# An antibody Fv against Naegleria acyl carrier protein

The surface that the antibody covered on Naegleria acyl carrier protein had three parts: a loop rich in serine, proline and tyrosine, the helix following it, and a glutamate-rich helical stretch that ran into a short, partly hydrophobic loop. No binding was measured, and all structures and outcomes described here came from computational prediction.

Target sequence: MLNRLARASRGIHHQISTPLIINQTRFYSNSPSYPKNVIEQKVIEILTKHDNIKTTPTGTSHLVKDLGLDSLDSAEIIHEVENEFVLEINDDVAFQLQSVPQIVEFVYKETHHH

Starting Fv: VH: QVQLKQSDAELVKPGASVKISCKASGYTFTRYDIHWVKQKPEQGLDWIGYISPQYGRTKYNEKFKDKVTLTADKSSSTASMHLNSLTSEDSAVYFCKRRGPEGDYWGQGTTLTVSS VL: DILMTQSHKFMSTSVGDRVSITCKASQDIYKDLAWYQQKPGRSPKVLIYSASNRGTGVPDRFTGSGSGTDFTLTISNVQSEDLTDYFCQQLFRQPYTFGVGTKLELK

Backbone model:
Amino acid sequence: MLNRLARASRGIHHQISTPLIINQTRFYSNSPSYPKNVIEQKVIEILTKHDNIKTTPTGTSHLVKDLGLDSLDSAEIIHEVENEFVLEINDDVAFQLQSVPQIVEFVYKETHHH
Amino acid sequence: QVQLKQSDAELVKPGASVKISCKASGYTFTRYDIHWVKQKPEQGLDWIGYISPQYGRTKYNEKFKDKVTLTADKSSSTASMHLNSLTSEDSAVYFCKRRGPEGDYWGQGTTLTVSS
Amino acid sequence: DILMTQSHKFMSTSVGDRVSITCKASQDIYKDLAWYQQKPGRSPKVLIYSASNRGTGVPDRFTGSGSGTDFTLTISNVQSEDLTDYFCQQLFRQPYTFGVGTKLELK
């Protein structure tokens, strides 16, 4: 958690590299499996209830570009996603999750493997 | 191993306030939200709310919003629930719980008795 | 708020029997339902996550089924230690409401 804030701050200045290998965390039996539209609705609800939201979130919103969130806000959002969907998201992956579609796709993938 | 150890039973008078604590061990305290649940005999379980220890963020069931304040102290890995203006309706067993990918863990419960 | 209804507060059974405890949600909660067992004087223990996924260390005789609004916890080959209280909880939308519980008793 603490490393996530430091990484989020440095990530604004981080040099874009070639494809990142996303290390998948261990699947746990108590993570719920929702269809993508339900995941999307829950992510939008998390965003809508966040204090520093500047515009209404949609299924295509970018956390920084569209919603005006800073690095602390983004880290808080990803933490809320971890708890809502009962997942552990390592800091490298959390840094890459910058939009509603990216979050939805990640959560869907993590909760639908055996 | 994950443990949530709650403070001892309390006997208090109506109108007073009380703080029930939940000390976490065996995991990174700031990684998971702490939820609180109320159980009255023969009335079942009520979800009270949660706190995110990393950010101090709280969510409350509207039923408890004016009764309960949740806090967390990162340095002691302790989540606390403060109940104000106690009445006999607040007499119950209160649980803290943590939900995570590897399972749910519950505190042992704290019995609160509000007696005139 | 989503109302969770367990229609039977008490159910009678015998050791060795198969019993089904039901829980109904007032709206679609998909599969976001947990079942808990609680013995007297103890904290609840999760039996089932996500309607059908057995928790760690939970015996195979406990199975969960259902989705949407209608859910069932089935206990096959009931043991004497199973004669206790069972609660459902929806985890779909806050406030995360519980059923009132079903007490499983010896016939």

Binder residues carry the prefix H: (heavy chain) or L: (light chain), and target residues carry none. Numbering runs sequentially along each chain and follows no antibody convention. Each mutant was built on the baseline, the best design up to that point, and compared with it.

At the start, the heavy chain lay mainly across the acidic region from E76 to E88, while the light chain met N30, Y34, P35 and the helix bearing V38, K42 and E45.

## L:Q94Y

With L:Q94Y in CDR-L3, the modelled interaction was about as strong as before. The glutamine had no steady partner, and the larger tyrosine only grazed E84. Elsewhere, the salt bridge from H:K59 to E80 disappeared, as did the hydrogen bond from H:R99 to the N30 backbone. The baseline was kept.

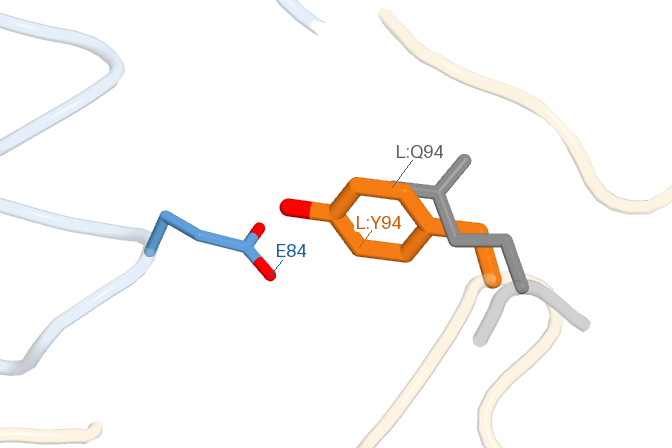
L:Q94Y near E84, with the old side chain in gray, the new one in orange and the target in blue. Dashes in these pictures mark polar contacts in a single prediction; the text goes by what most predictions agree on, which may be fewer bonds.

## L:R54G

The CDR-L2 mutant L:R54G ranked level with the baseline and was not adopted. The arginine had only brushed S29, and glycine made no steady contact, so little was at stake. The same H:K59 and H:R99 bonds vanished again, which suggested that they were fragile and contributed little.

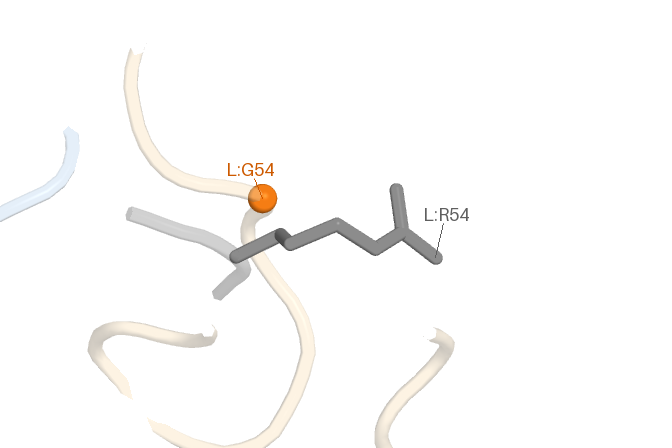
L:R54G, with no target residue close enough to be drawn.

## H:Y55I

H:Y55I, in CDR-H2, weakened the modelled interaction and was dropped. The broad tyrosine ring had rested against L72, E76 and H79, whereas isoleucine reached only E76. Reduced coverage was one possible cause, although an awkward fit of the branched side chain could also have been responsible.

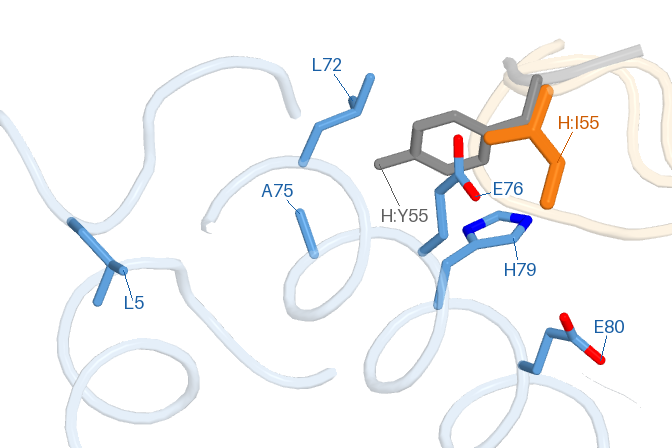
H:Y55I among L5, L72, A75, E76, H79 and E80.

## H:Y32K

By the model, the CDR-H1 mutant H:Y32K was no more or less likely to bind. Tyrosine had leaned on E88 and hydrogen-bonded to it. Lysine formed a salt bridge with that glutamate and a hydrogen bond to Y28, while H:S52 lost its bond to H79 and H:P101 its contact with V86. The gains and losses may have cancelled, and the tyrosine stayed.

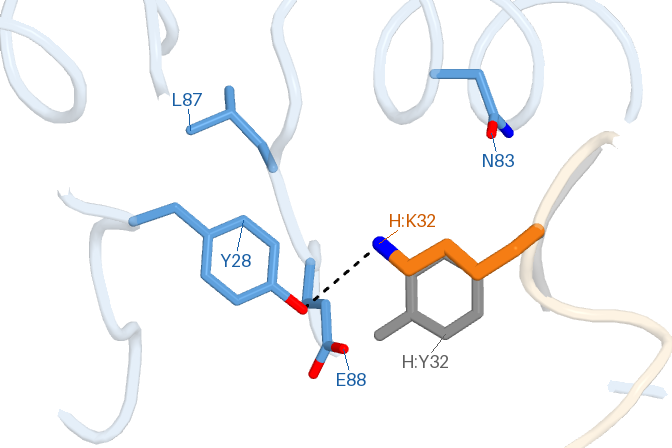
H:Y32K beside Y28, N83, L87 and E88.

## H:Y55P

The CDR-H2 mutation H:Y55P left the ranking about the same and was not retained. Proline gave up the ring's contacts with L72 and H79 and only skimmed E76, and the hydrogen bond from H:S52 to H79 was among other losses. Since proline covered even less than isoleucine, lost coverage alone could not account for the H:Y55I result. The contacts did not explain the difference.

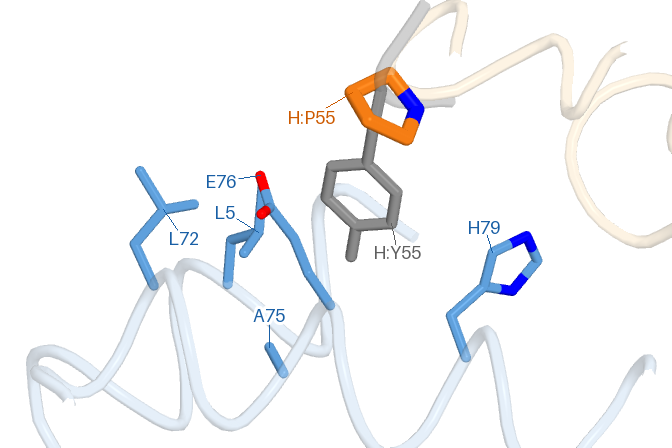
H:Y55P with L5, L72, A75, E76 and H79.

## H:R57I and L:D32I

Combining H:R57I in CDR-H2 with L:D32I in CDR-L1 made the modelled interaction far weaker, and both were discarded. H:I57 lay against E76 and E80 but could not replace the arginine's salt bridge to E80. L:I32 still touched Y34, without the aspartate's hydrogen bond. The pose also brought H:D33 close to E80, an unfavorable pairing of negative charges. The damage could not be assigned to either mutation.

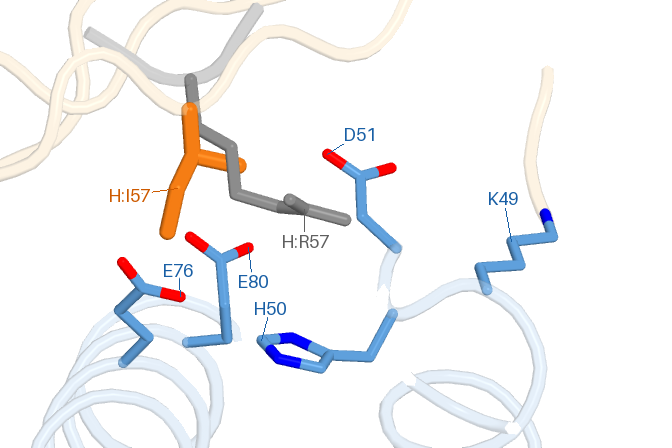
H:R57I near K49, H50, D51, E76 and E80.

## L:Y30L and L:D32Y

The CDR-L1 double mutant L:Y30L with L:D32Y ranked far worse and was set aside. L:L30 kept the contact with P35 but lost V38. L:Y32 traded the aspartate's bond to Y34 for a wider spread over P32, S33 and Y34, with hydrogen bonds to the loop backbone. Farther away, L:R93 lost its salt bridge to E45. Moving the aromatic bulk along the CDR may have unseated the light chain from the helix, despite the added local contacts.

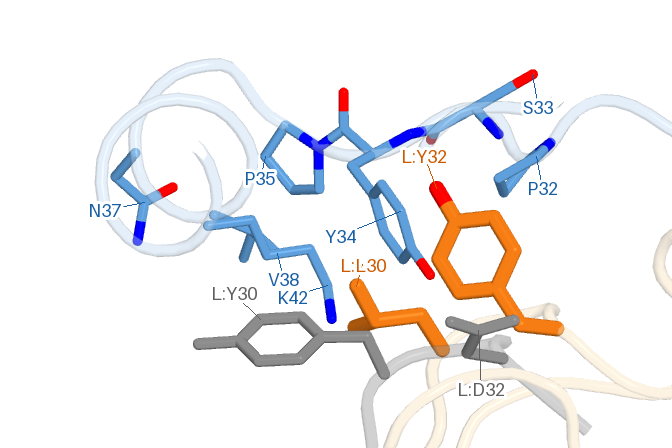
L:Y30L and L:D32Y along P32, S33, Y34, P35, V38 and K42.

## H:E102F

No clear change in the modelled interaction followed H:E102F in CDR-H3. The glutamate had sat near the like charge of E88. Phenylalanine removed that pairing but made only a glancing contact with N30, and neighboring H:P101 lost touch with E88. Relieving the repulsion in this way brought no net benefit, so the baseline stood.

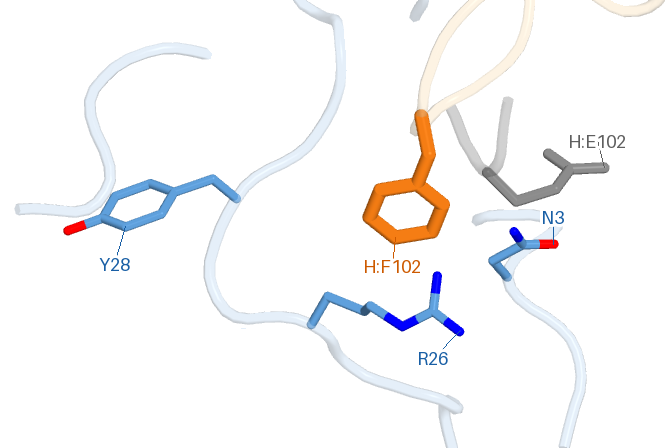
H:E102F near N3, R26 and Y28, with the old binder superimposed on the new pose.

## L:K31N

L:K31N, in CDR-L1, strengthened the modelled interaction and became the new baseline. Lysine had found no steady partner, whereas asparagine settled against S33 and hydrogen-bonded to its backbone. Around it, L:Y30 gained contact with Y34, L:D32 reached P32, and L:S50 bonded to the S31 backbone. A short amide suits exposed peptide groups, and it probably let the light chain sit more closely along this loop.

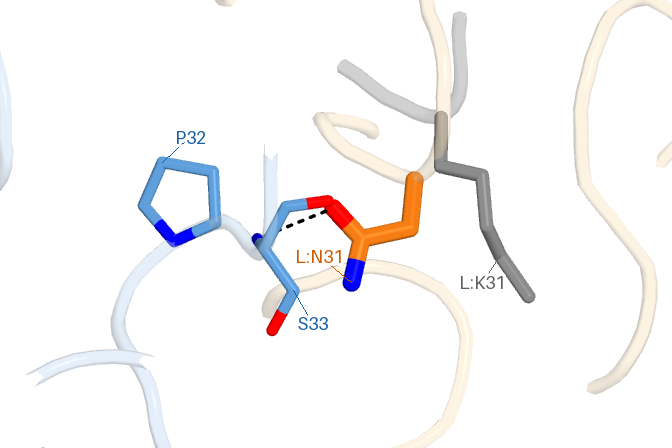
L:K31N beside P32 and S33.

## L:L91R and L:Y96W

Together, the CDR-L3 mutations L:L91R and L:Y96W ranked about even with the new baseline, and neither was kept. Arginine brushed Y34 just as leucine had, while tryptophan lost the tyrosine's faint contact with E84. H:P101 also slipped from Y28. Neither larger side chain found a firm partner.

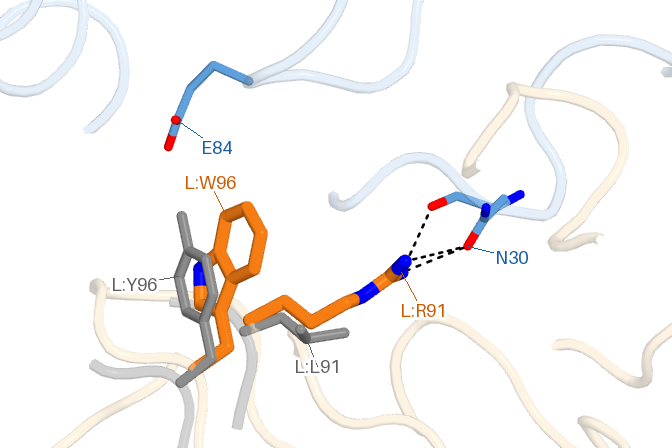
L:L91R and L:Y96W with N30 and E84.

## H:R57H

The modelled interaction held steady with H:R57H in CDR-H2. Histidine rested against E76 and gave up the arginine's contact and salt bridge with E80. That bridge was therefore dispensable on this baseline, which made it unlikely to be the whole explanation for the earlier result with paired isoleucines. Arginine was retained.

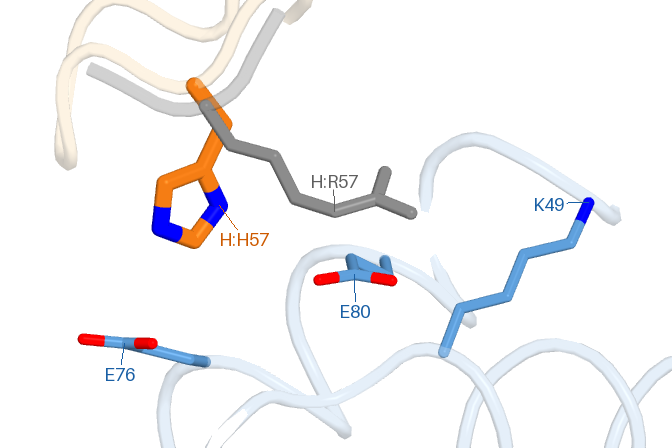
H:R57H near K49, E76 and E80.

## H:Y32G and H:R57S

A mutant carrying H:Y32G in CDR-H1 and H:R57S in CDR-H2 was less likely to bind, by the model, and went no further. Glycine abandoned E88 and only grazed N83, serine lost E80 without finding another partner, and the H:D33 backbone no longer bonded to N83. Both positions had tolerated replacements that still reached the target. Shortening both plausibly removed too much support, though their separate shares were unknown.

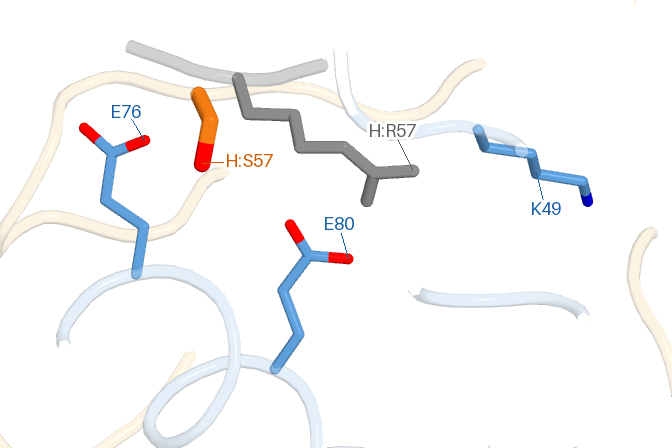
H:R57S with K49, E76 and E80.

## L:D32M

L:D32M, in CDR-L1, neither raised nor lowered the ranking appreciably and was not carried forward. Methionine preserved the contacts with P32 and Y34 but lost the hydrogen bond to Y34, so that bond was not essential here. A flexible chain may have fitted more easily than isoleucine or tyrosine, but those had been tested only alongside other mutations and on an earlier baseline.

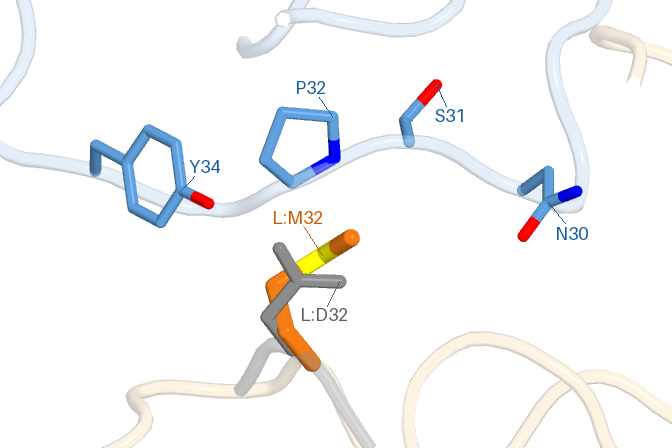
L:D32M against N30, S31, P32 and Y34.

## H:D33Q and H:G100S

Pairing H:D33Q in CDR-H1 with H:G100S in CDR-H3 left the predicted likelihood of binding about the same. Glutamine stayed against N83 but lost the hydrogen bonds that H:D33 had made to H79 and, through its backbone, to N83. H:S100 bonded to N30 through its backbone, where glycine had only skimmed V86. This exchange of polar contacts gave no net gain, and the baseline remained.

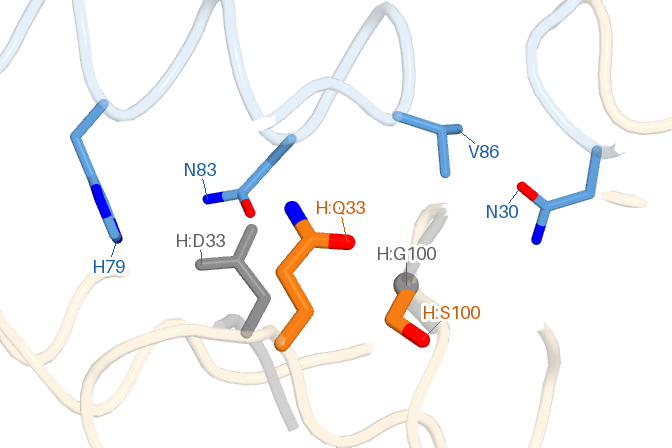
H:D33Q and H:G100S among N30, H79, N83 and V86.

## H:D33R and H:E102A

With H:D33R in CDR-H1 and H:E102A in CDR-H3, the modelled interaction grew stronger, and this mutant became the baseline. Arginine gave up the aspartate's bond to H79, kept the contacts with N83, and formed salt bridges with E80 and E84, while H:R57 lost its own bridge to E80. Alanine made no steady contact but removed the negative charge beside E88.

Both mutations suited an acidic surface. Earlier mutants that merely neutralized either position had not helped, which hinted that the new salt bridges mattered, but neither mutation was tested alone.

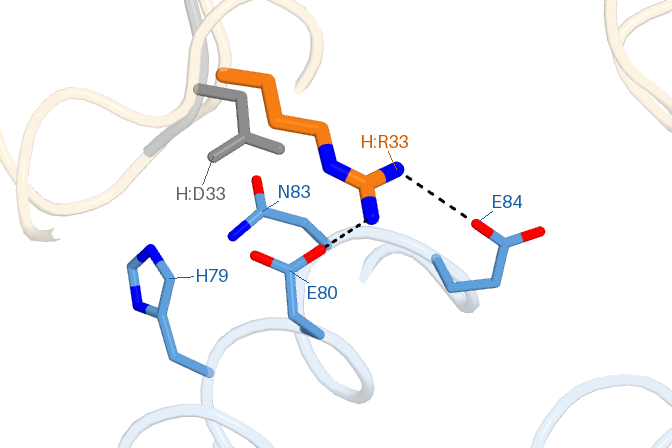
H:D33R facing H79, E80, N83 and E84.

## L:Y30F

The CDR-L1 mutant L:Y30F ranked alongside the baseline without replacing it. Phenylalanine covered Y34, P35 and V38 just as tyrosine had. The ring evidently supplied the contact with this largely hydrophobic patch, and the hydroxyl added little.

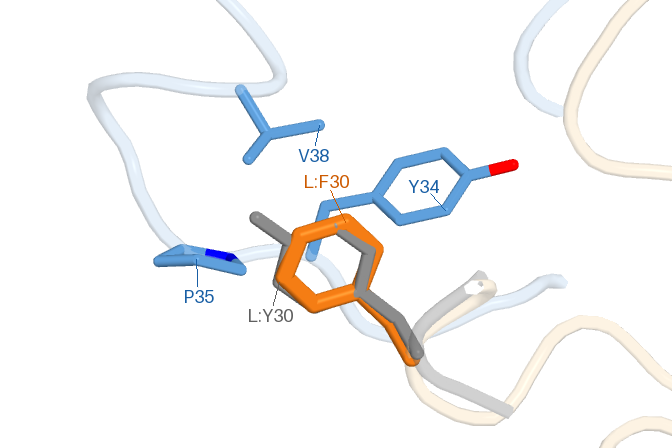
L:Y30F over Y34, P35 and V38.

## L:Y96E

L:Y96E, in CDR-L3, made little difference to the modelled interaction and was not kept. Tyrosine had only a marginal contact with E84, and glutamate had no steady one, which may explain why an added negative charge was tolerated. Elsewhere, H:R99 regained its bond to the N30 backbone, and L:S50 exchanged a backbone partner, N30, for S29.

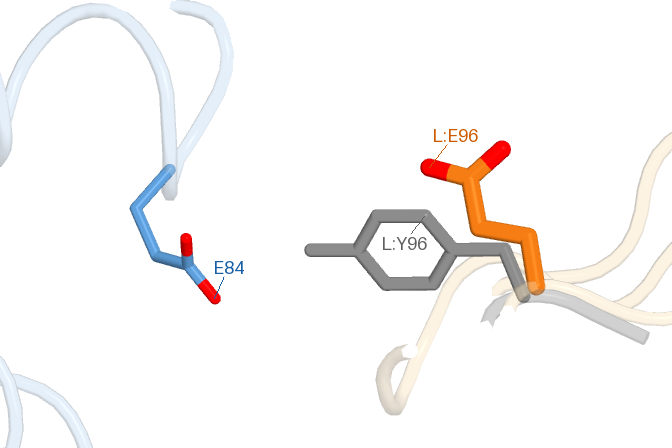
L:Y96E near E84.

## H:R57K

By the model, the CDR-H2 mutant H:R57K was about as likely to bind as the baseline, which stayed in place. The arginine had by now formed a salt bridge with E76, whereas lysine lay against E80 without one. As with histidine, no particular ion pair seemed necessary at this position.

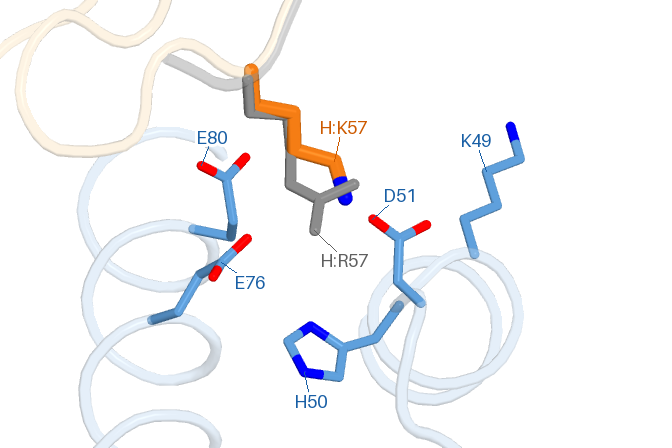
H:R57K near K49, H50, D51, E76 and E80.

## The final design

The best design carried L:K31N, H:D33R and H:E102A. It ranked far better than the starting Fv, and its interface was predicted with confidence.

Final Fv: VH: QVQLKQSDAELVKPGASVKISCKASGYTFTRYRIHWVKQKPEQGLDWIGYISPQYGRTKYNEKFKDKVTLTADKSSSTASMHLNSLTSEDSAVYFCKRRGPAGDYWGQGTTLTVSS VL: DILMTQSHKFMSTSVGDRVSITCKASQDIYNDLAWYQQKPGRSPKVLIYSASNRGTGVPDRFTGSGSGTDFTLTISNVQSEDLTDYFCQQLFRQPYTFGVGTKLELK

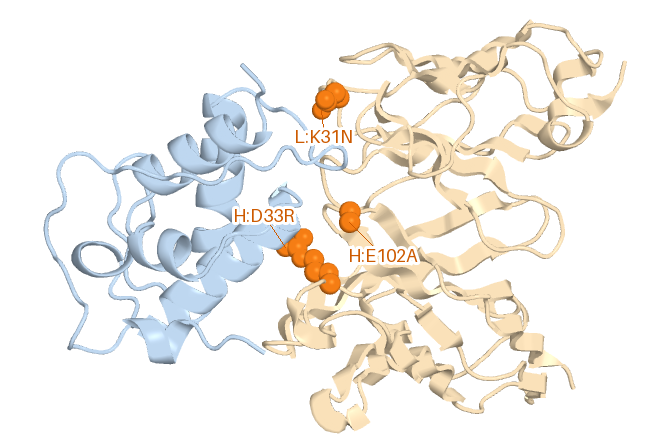
The final complex, with the target in pale blue, the binder in pale orange and the side chains that differ from the start as orange spheres.

## What the target wanted from a binder

Over the acidic region, the predictions favored positive charge placed within reach of the glutamates. H:R33 bridged E80 and E84 in combination with a small, neutral H:A102, and H:R31 paired with E82 and E88. E88 also accepted either tyrosine or lysine at H:32, while arginine, histidine and lysine all served at H:57. H:Y55 covered E76 and H79, and H:P101 lay against Y28, V86, L87 and E88, although that proline was never varied.

Along the serine-rich loop, the predictions favored a short amide at L:31 to bond with the S33 backbone. Tyrosine or phenylalanine at L:30 covered Y34, P35 and V38, and aspartate or methionine fitted at L:32. The unmutated L:F92 and L:R93 continued the interface along the helix, the former against V38 and K42 and the latter paired with E45. The substitutions tried at the marginal positions L:54, L:91, L:94 and L:96 made little difference.

The predictions argued against isoleucine at H:55 and against shortening H:32 and H:57 together. They argued most strongly against paired isoleucines at H:57 and L:32, and against leucine at L:30 combined with tyrosine at L:32.